Designing a minibinder for a Staphylococcus specificity protein

A tryptophan in a loop near the start of the target chain marks one end of this site, a broad surface rich in isoleucine, leucine and phenylalanine. The target is a type I restriction-modification system specificity protein from Staphylococcus, possibly a single domain of it. All structures and binding effects here are computed rather than measured, and they may be mistaken.

Target sequence: MIDSELGEIPLNWNINSLKNIADIRTGYAFKSSEYIYSSKLSVLRTLNISKTSCLIERNNLKFVSNDYINIPKYNKYSLEIFDTLLVTVGGSIGNIGIITESNLPSLQNQNMWRFRTLNSKINNPLIYNIIKM

Starting binder: MEISGKELIKRLKKVLKNKDLSEVERLFIKLEIKVAKALEKEYGPDKKISVELVGPLGKIMFAIAQMMQ

Co-folded model of the target and the binder:
Amino acid sequence: MIDSELGEIPLNWNINSLKNIADIRTGYAFKSSEYIYSSKLSVLRTLNISKTSCLIERNNLKFVSNDYINIPKYNKYSLEIFDTLLVTVGGSIGNIGIITESNLPSLQNQNMWRFRTLNSKINNPLIYNIIKM
Amino acid sequence: MEISGKELIKRLKKVLKNKDLSEVERLFIKLEIKVAKALEKEYGPDKKISVELVGPLGKIMFAIAQMMQ
Repeated sequence: MIDSELGEIPLNWNINSLKNIADIRTGYAFKSSEYIYSSKLSVLRTLNISKTSCLIERNNLKFVSNDYINIPKYNKYSLEIFDTLLVTVGGSIGNIGIITESNLPSLQNQNMWRFRTLNSKINNPLIYNIIKM
Repeated sequence: MEISGKELIKRLKKVLKNKDLSEVERLFIKLEIKVAKALEKEYGPDKKISVELVGPLGKIMFAIAQMMQ
């Protein structure tokens, strides 16, 4: 593990090449005292990111007050459809989750990166060739 | 341009059998299969997946595959 501008990461990961294709952001360290039993606004934690699929696991969701969406310091951690989450710490390092409508509204917890596309223009020759097969 | 999740998974699996793939390409294809399966489960097997969705997600998956090698 080594330190990076986005926190501690595996030694062989190189984040600089990723910044050219996506807006990458770390999450917020929500305290357990902020969680409430239920609301419309969930906090997606590393345990919600499946080891075996890219779906967000909805069991054991944590929630915060709906008011958080109106507070700028928390709202900036809001996830959007098709954001990609990558776990960066702990035993689930490398797990990936894709945000879909059923996961929203939600806030990004710590120990994961969020990738959001910088450009909607599609330019991936490998994927394009696969679709055309 | 569009493709069903079922057909995309089928094609990705066919590409994965190619012995000329690099390790980065193999990891990328495996990640894309997981993405395609997630989209299929969320939206149903008959939902067409557009190039506008698959392209940007695929670009991110390829970059993650590069980073992990």

The binder has 69 residues and three helices. Each design adds mutations to the template, meaning the best binder so far, and replaces it only if predicted to bind better.

Does A63K+M68L hurt or help binding? Prediction: it hurts. Both mutations lie in helix 3. K63 keeps alanine's contact with target L18 but loses I21. L68 still meets target W13 but gives up methionine's contact with G94 and a backbone hydrogen bond to N12. Either set of losses could be responsible.

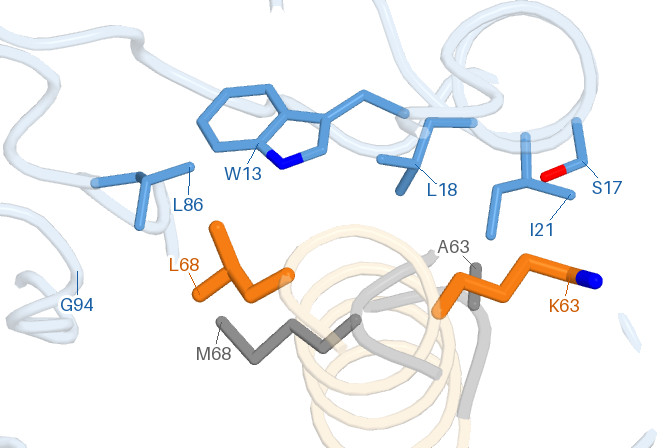
A63K+M68L near target W13, L18, I21 and G94, with old side chains gray, new ones orange and target residues blue. Dashes in these pictures mark polar contacts in a single prediction; the text goes by what most predictions agree on, which may be fewer bonds.

Is V54R+M67W expected to retain less affinity than the template? Prediction: yes, far less. In the template's helix 3, V54 grazes target I131, while M67 nestles among W13, N14, I15, L18 and W113. The variant cannot be placed reliably, so a poorly accommodated charge or an oversized ring is only a guess.

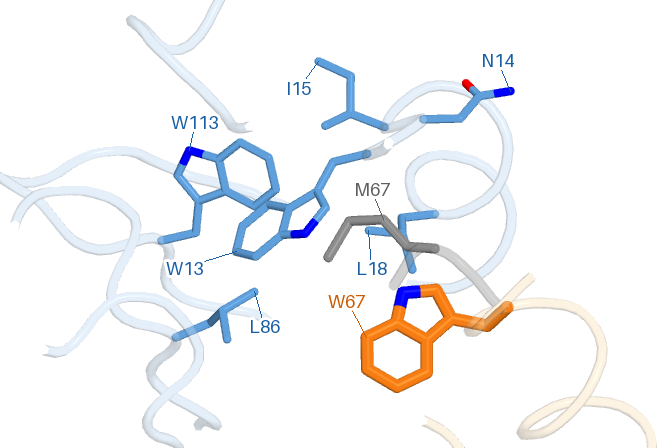
M67W laid onto the template's pose, with target W13, L18 and W113.

How would you characterise the binding outcome of E32D+I64L? Prediction: greatly impaired binding. E32 in helix 2 originally rests against target I127, and I64 in helix 3 against I96 and F115. One mutation shortens an acid and the other moves a branch, yet no dependable complex emerges. The contacts do not explain why.

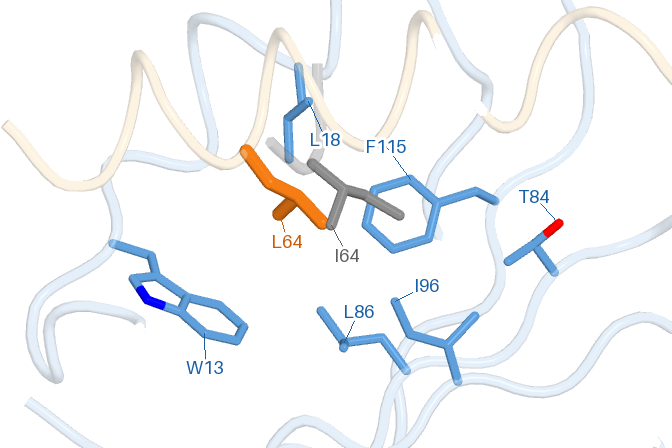
I64L among target L18, L86, I96 and F115.

Does F28Q+A63E hurt or help binding? Prediction: it helps. In helix 2, F28 lies against target L126 and I127, whereas Q28 only brushes N124. E63 keeps alanine's contacts with target L18 and I21. Binder E32 gains a hydrogen bond to target N124, and binder I64 reaches L18. These gains may outweigh the lost ring, though neither mutation is isolated. This design becomes the template.

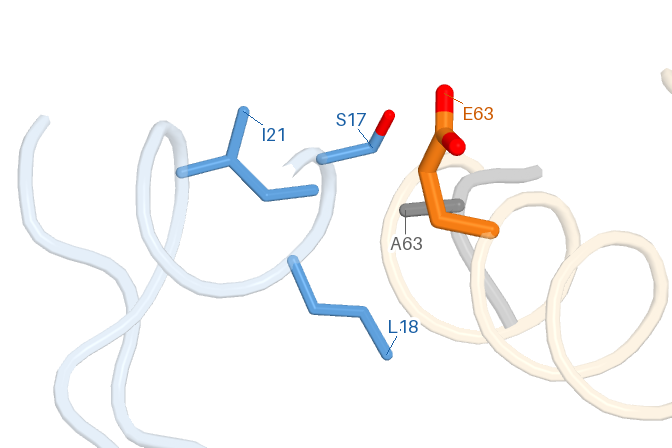
A63E beside target S17, L18 and I21.

Is K34W+V51W expected to retain less affinity than the new template? Prediction: yes, much less. In helix 2, W34 adds target S53 to lysine's contact with C54. In helix 3, V51 sits against target Y128 and I131, but W51 scarcely reaches I131. Binder M61 gains contacts while E42 and Y43 lose some, suggesting that the bulky rings shift the fit.

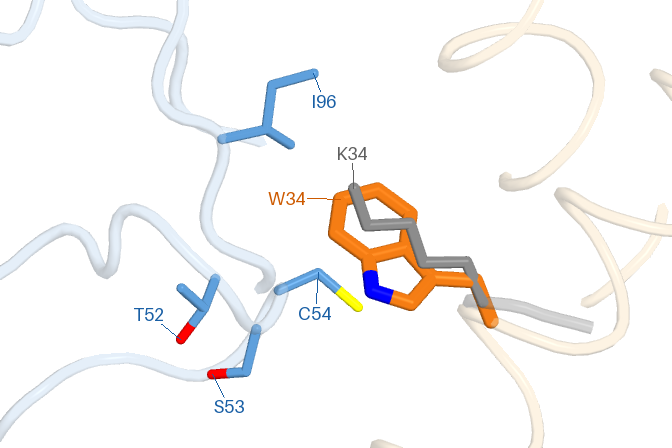
K34W beside target S53 and C54.

What is the binding outcome of L12F+E32A? Prediction: impaired binding. In helix 1, leucine only skims target I127, while F12 engages I127, I130 and I131. A32 still touches target I127 but cannot hydrogen-bond to N124, and binder Y43 loses target T100. The added hydrophobic contact may not repay those losses.

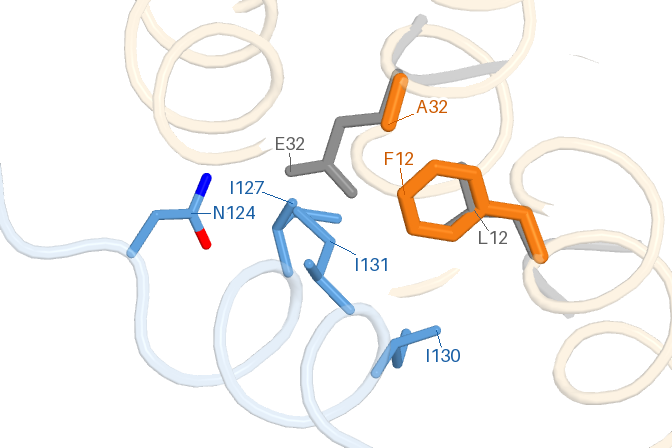
L12F+E32A with target N124, I127, I130 and I131.

Does L21F+A38I hurt or help binding? Prediction: it hurts badly. In the template, loop residue L21 grazes target L126, and A38 in helix 2 rests on L55. Both replacements are larger, so crowding is plausible, but there is no trustworthy bound structure to confirm it.

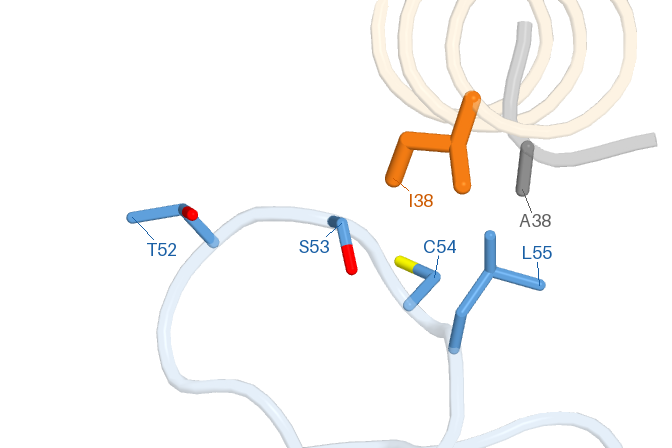
A38I laid onto the template's pose, near target C54 and L55.

Is E42V+L53M expected to retain less affinity than the template? Prediction: no, about the same. In helix 2, V42 preserves contact with target L55 and T100 but forfeits glutamate's salt bridge to R58 and hydrogen bonds to T100 and S102. In helix 3, M53 meets target F82 as leucine does. Those polar bonds may add little, perhaps because water competes for them. Neither mutation is kept.

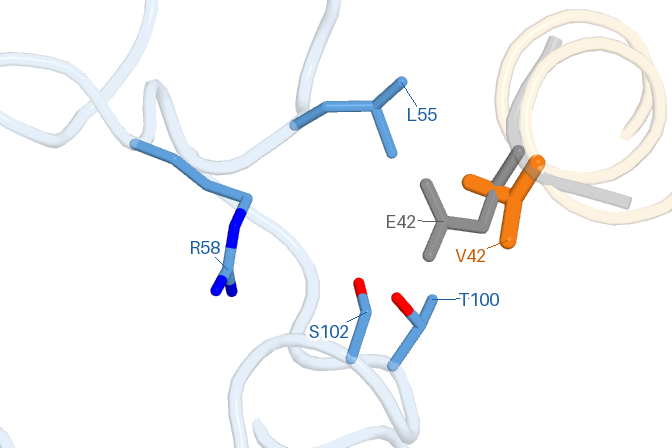
E42V with target L55, R58, T100 and S102.

How would you characterise the outcome of L8F+Q28M? Prediction: severely impaired binding. L8 in helix 1 originally contacts target I131, and Q28 lightly touches N124. The variant's placement is too uncertain to read. Since the starting binder accommodates a hydrophobic residue at 28, suspicion leans toward the ring at 8, without proof.

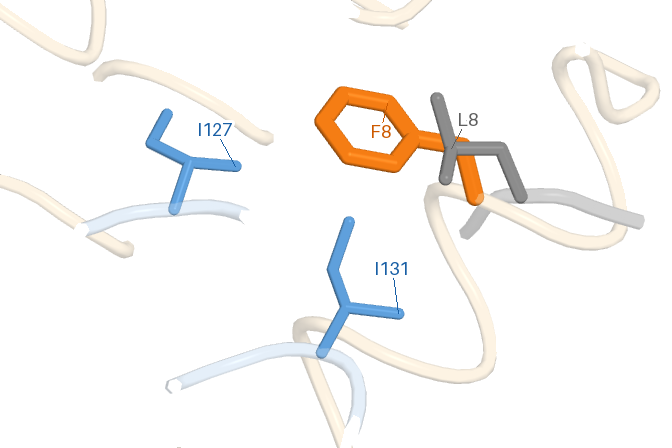
L8F beside target I127 and I131.

Does R11F+I60A hurt or help binding? Prediction: it hurts greatly. R11 in helix 1 donates a hydrogen bond to the backbone of target I131, and I60 in helix 3 fits among A22, T84, F115 and T117. No reliable complex results. Phenylalanine's side chain cannot make that bond and alanine cannot fill that space, so either could contribute.

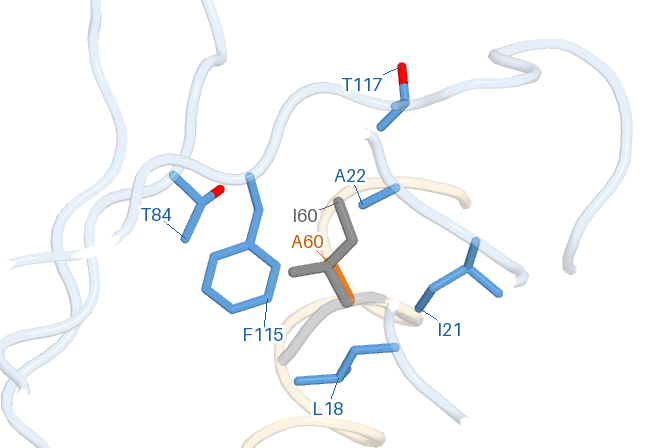
I60A among target A22, T84, F115 and T117.

Is E25Q+L57F expected to retain less affinity than the template? Prediction: yes, far less. In helix 2, E25 leans on target L126, whereas Q25 finds no lasting partner. In helix 3, F57 keeps leucine's contacts with target F82 and I98. However, binder E42 loses target L55 and binder I60 loses T117, hinting that the ring displaces its neighbours.

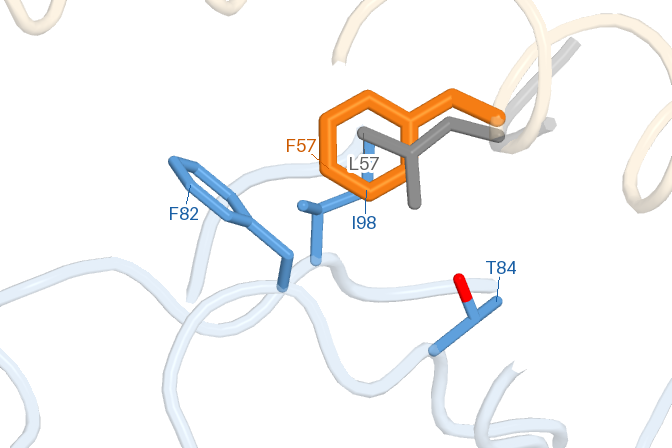
L57F with target F82, T84 and I98.

What is the binding outcome of L39Y+L57F? Prediction: greatly impaired binding. In helix 2, Y39 settles against target F82, which leucine only grazes. F57 also meets F82 but loses target I98. Two large setbacks now share L57F, suggesting that leucine fits better here, although the mutation is not tested alone.

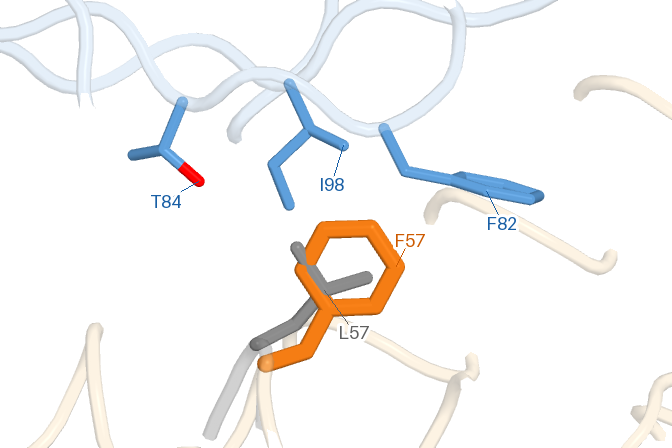
L57F beside target F82, T84 and I98.

Does E32D+P56A hurt or help binding? Prediction: it helps. The shorter D32 preserves the hydrogen bond to target N124 and the contact with I127. In helix 3, position 56 trades target S120 for I122. Binder M1 and L8 gain target I130, and binder V15 gains N129, although binder L57 loses F82. Alanine may let the helix settle differently, but the credit belongs to the pair. E32D evidently need not harm, despite its earlier result with I64L. Both mutations enter the template.

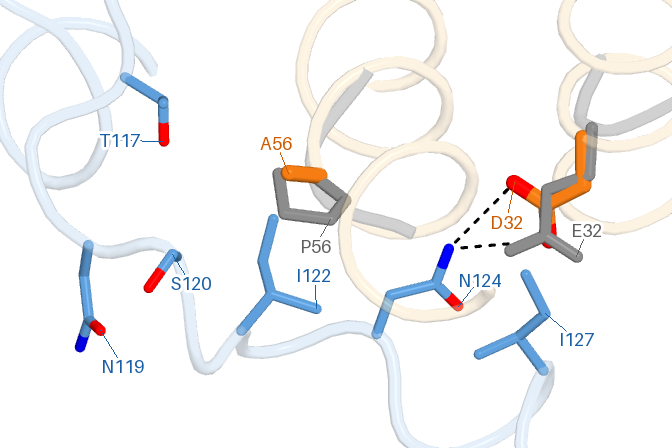
E32D+P56A with target S120, I122, N124 and I127.

Is A38K+Q69N expected to retain less affinity than this template? Prediction: yes, less. K38 extends beyond alanine's contact with target L55 to C54 and I98, hydrogen-bonding to the latter's backbone. Terminal N69 loses glutamine's faint touch on target N12. Binder E42, Y43 and L57 lose target L55, T100 and I98 respectively, so lysine may gain its contacts at their expense.

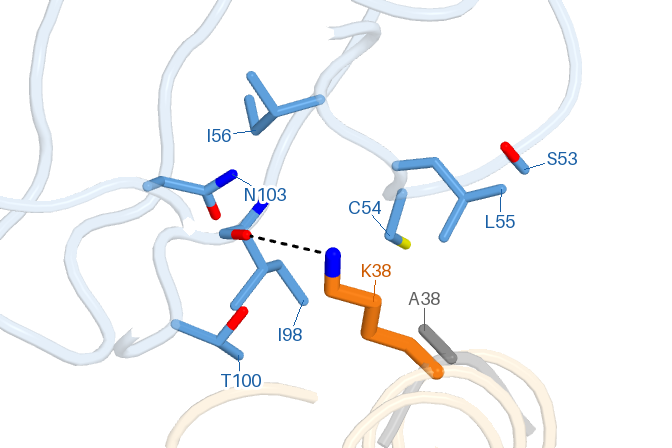
A38K among target C54, L55, I98 and T100.

How would you characterise the outcome of E52Q+A56P? Prediction: severely impaired binding. In the template's helix 3, E52 skims target S120 and Y128, and A56 meets I122. The variant has no dependable placement. Proline can strain a helix, but earlier templates accommodate it here, so the lost charge or the pairing with D32 may also matter.

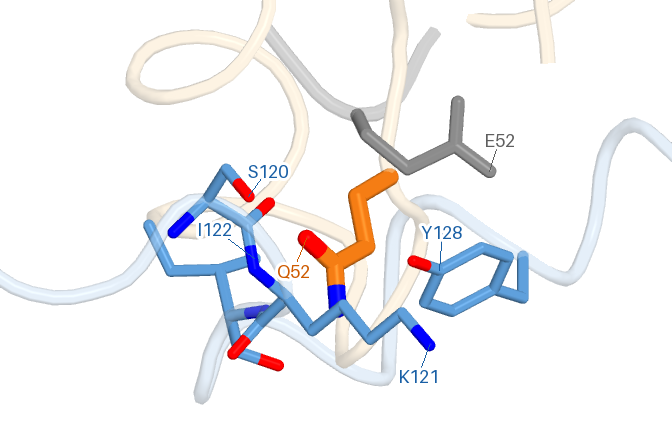
E52Q laid onto the template's pose, near target S120 and Y128.

Does K34R+M67A hurt or help binding? Prediction: neither. R34 touches target C54 more lightly than lysine does. A67 gives up methionine's contacts with target W13, L18 and W113, while its backbone hydrogen-bonds to that of N14. Binder L57 also regains target F82. These gains may compensate, or methionine may matter less than it appears to. The template stays.

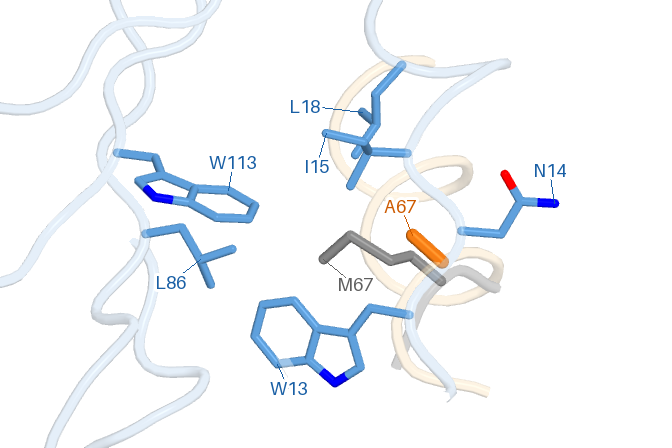
M67A with target W13, N14, L18 and W113.

Is Q28N+Y43F expected to retain less affinity than the template? Prediction: yes, less. N28 stays against target L126 and turns glutamine's contact with N124 into a hydrogen bond. In helix 2, F43 keeps target F82 but loses T100 and E101, including tyrosine's hydrogen bond to E101. The missing hydroxyl is a plausible cause, though binder M1, V15 and V51 also lose contacts.

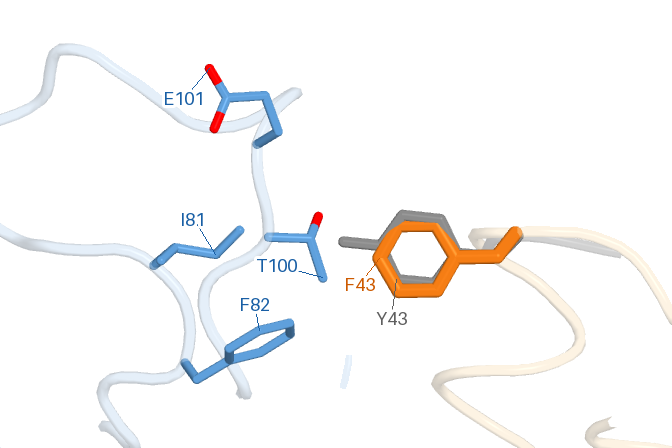
Y43F beside target F82, T100 and E101.

What is the binding outcome of K59R+I64L? Prediction: essentially unchanged binding. In helix 3, R59 exchanges lysine's contacts with target I21, I122 and N123 for a hydrogen bond to the N123 backbone. L64 keeps target L18, I96 and F115, while binder M68 picks up the lost L86. Leucine seems tolerable in this setting, but neither mutation is carried forward.

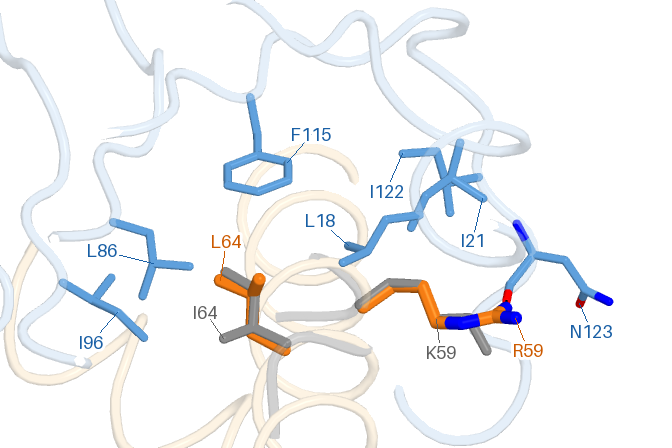
K59R+I64L with target L18, I96, F115 and N123.

Does E42R+A56G hurt or help binding? Prediction: neither. R42 keeps target L55 and the hydrogen bond to T100, losing the bond to S102 but forming a salt bridge with E101. G56, lacking alanine's methyl group, lets go of target I122. Gains and losses may cancel, and the template stays.

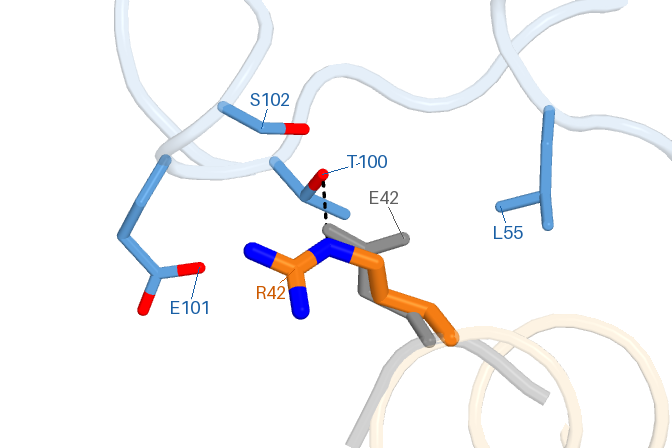
E42R with target L55, T100, E101 and S102.

The best design overall carries F28Q+E32D+P56A+A63E. It is predicted to bind far better than the starting binder, with a confidently modelled interface.

Final binder: MEISGKELIKRLKKVLKNKDLSEVERLQIKLDIKVAKALEKEYGPDKKISVELVGALGKIMFEIAQMMQ

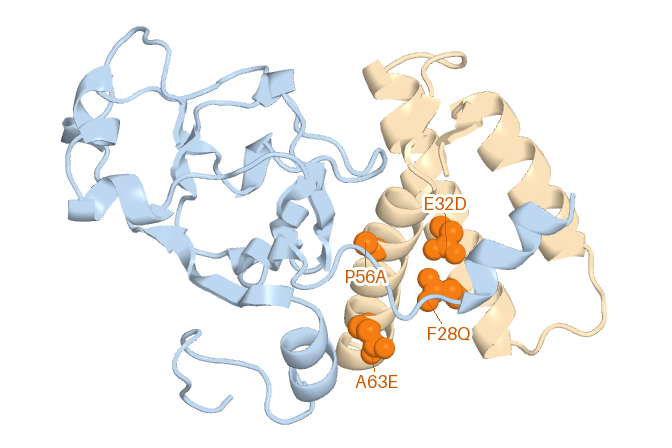
The final complex, with the target pale blue, the binder pale orange and the side chains of F28Q+E32D+P56A+A63E as orange spheres.

What, then, does this target want? The predictions favor an aliphatic face on helix 3, with binder L57 against target I98, I60 against T84, F115 and T117, and I64 against L18, I96 and F115. Binder L8 and V51 cover the target helix around I130. At the edges they favor hydrogen-bonding side chains: an acid at 32 for target N124, tyrosine at 43 for E101, and probably arginine at 11 for the target backbone. Binder Q28 with E63, and D32 with A56, are favored as pairs.

Binder positions 42 and 59 appear more permissive, and 67 can shrink to alanine. The predictions disfavor designs with aromatic rings at 8, 51, 57 or 67, larger residues at 38, or alanine at 60. Each of those warnings comes from paired mutations, but together they suggest that added bulk and extra contacts are worth little if they unsettle the surrounding fit.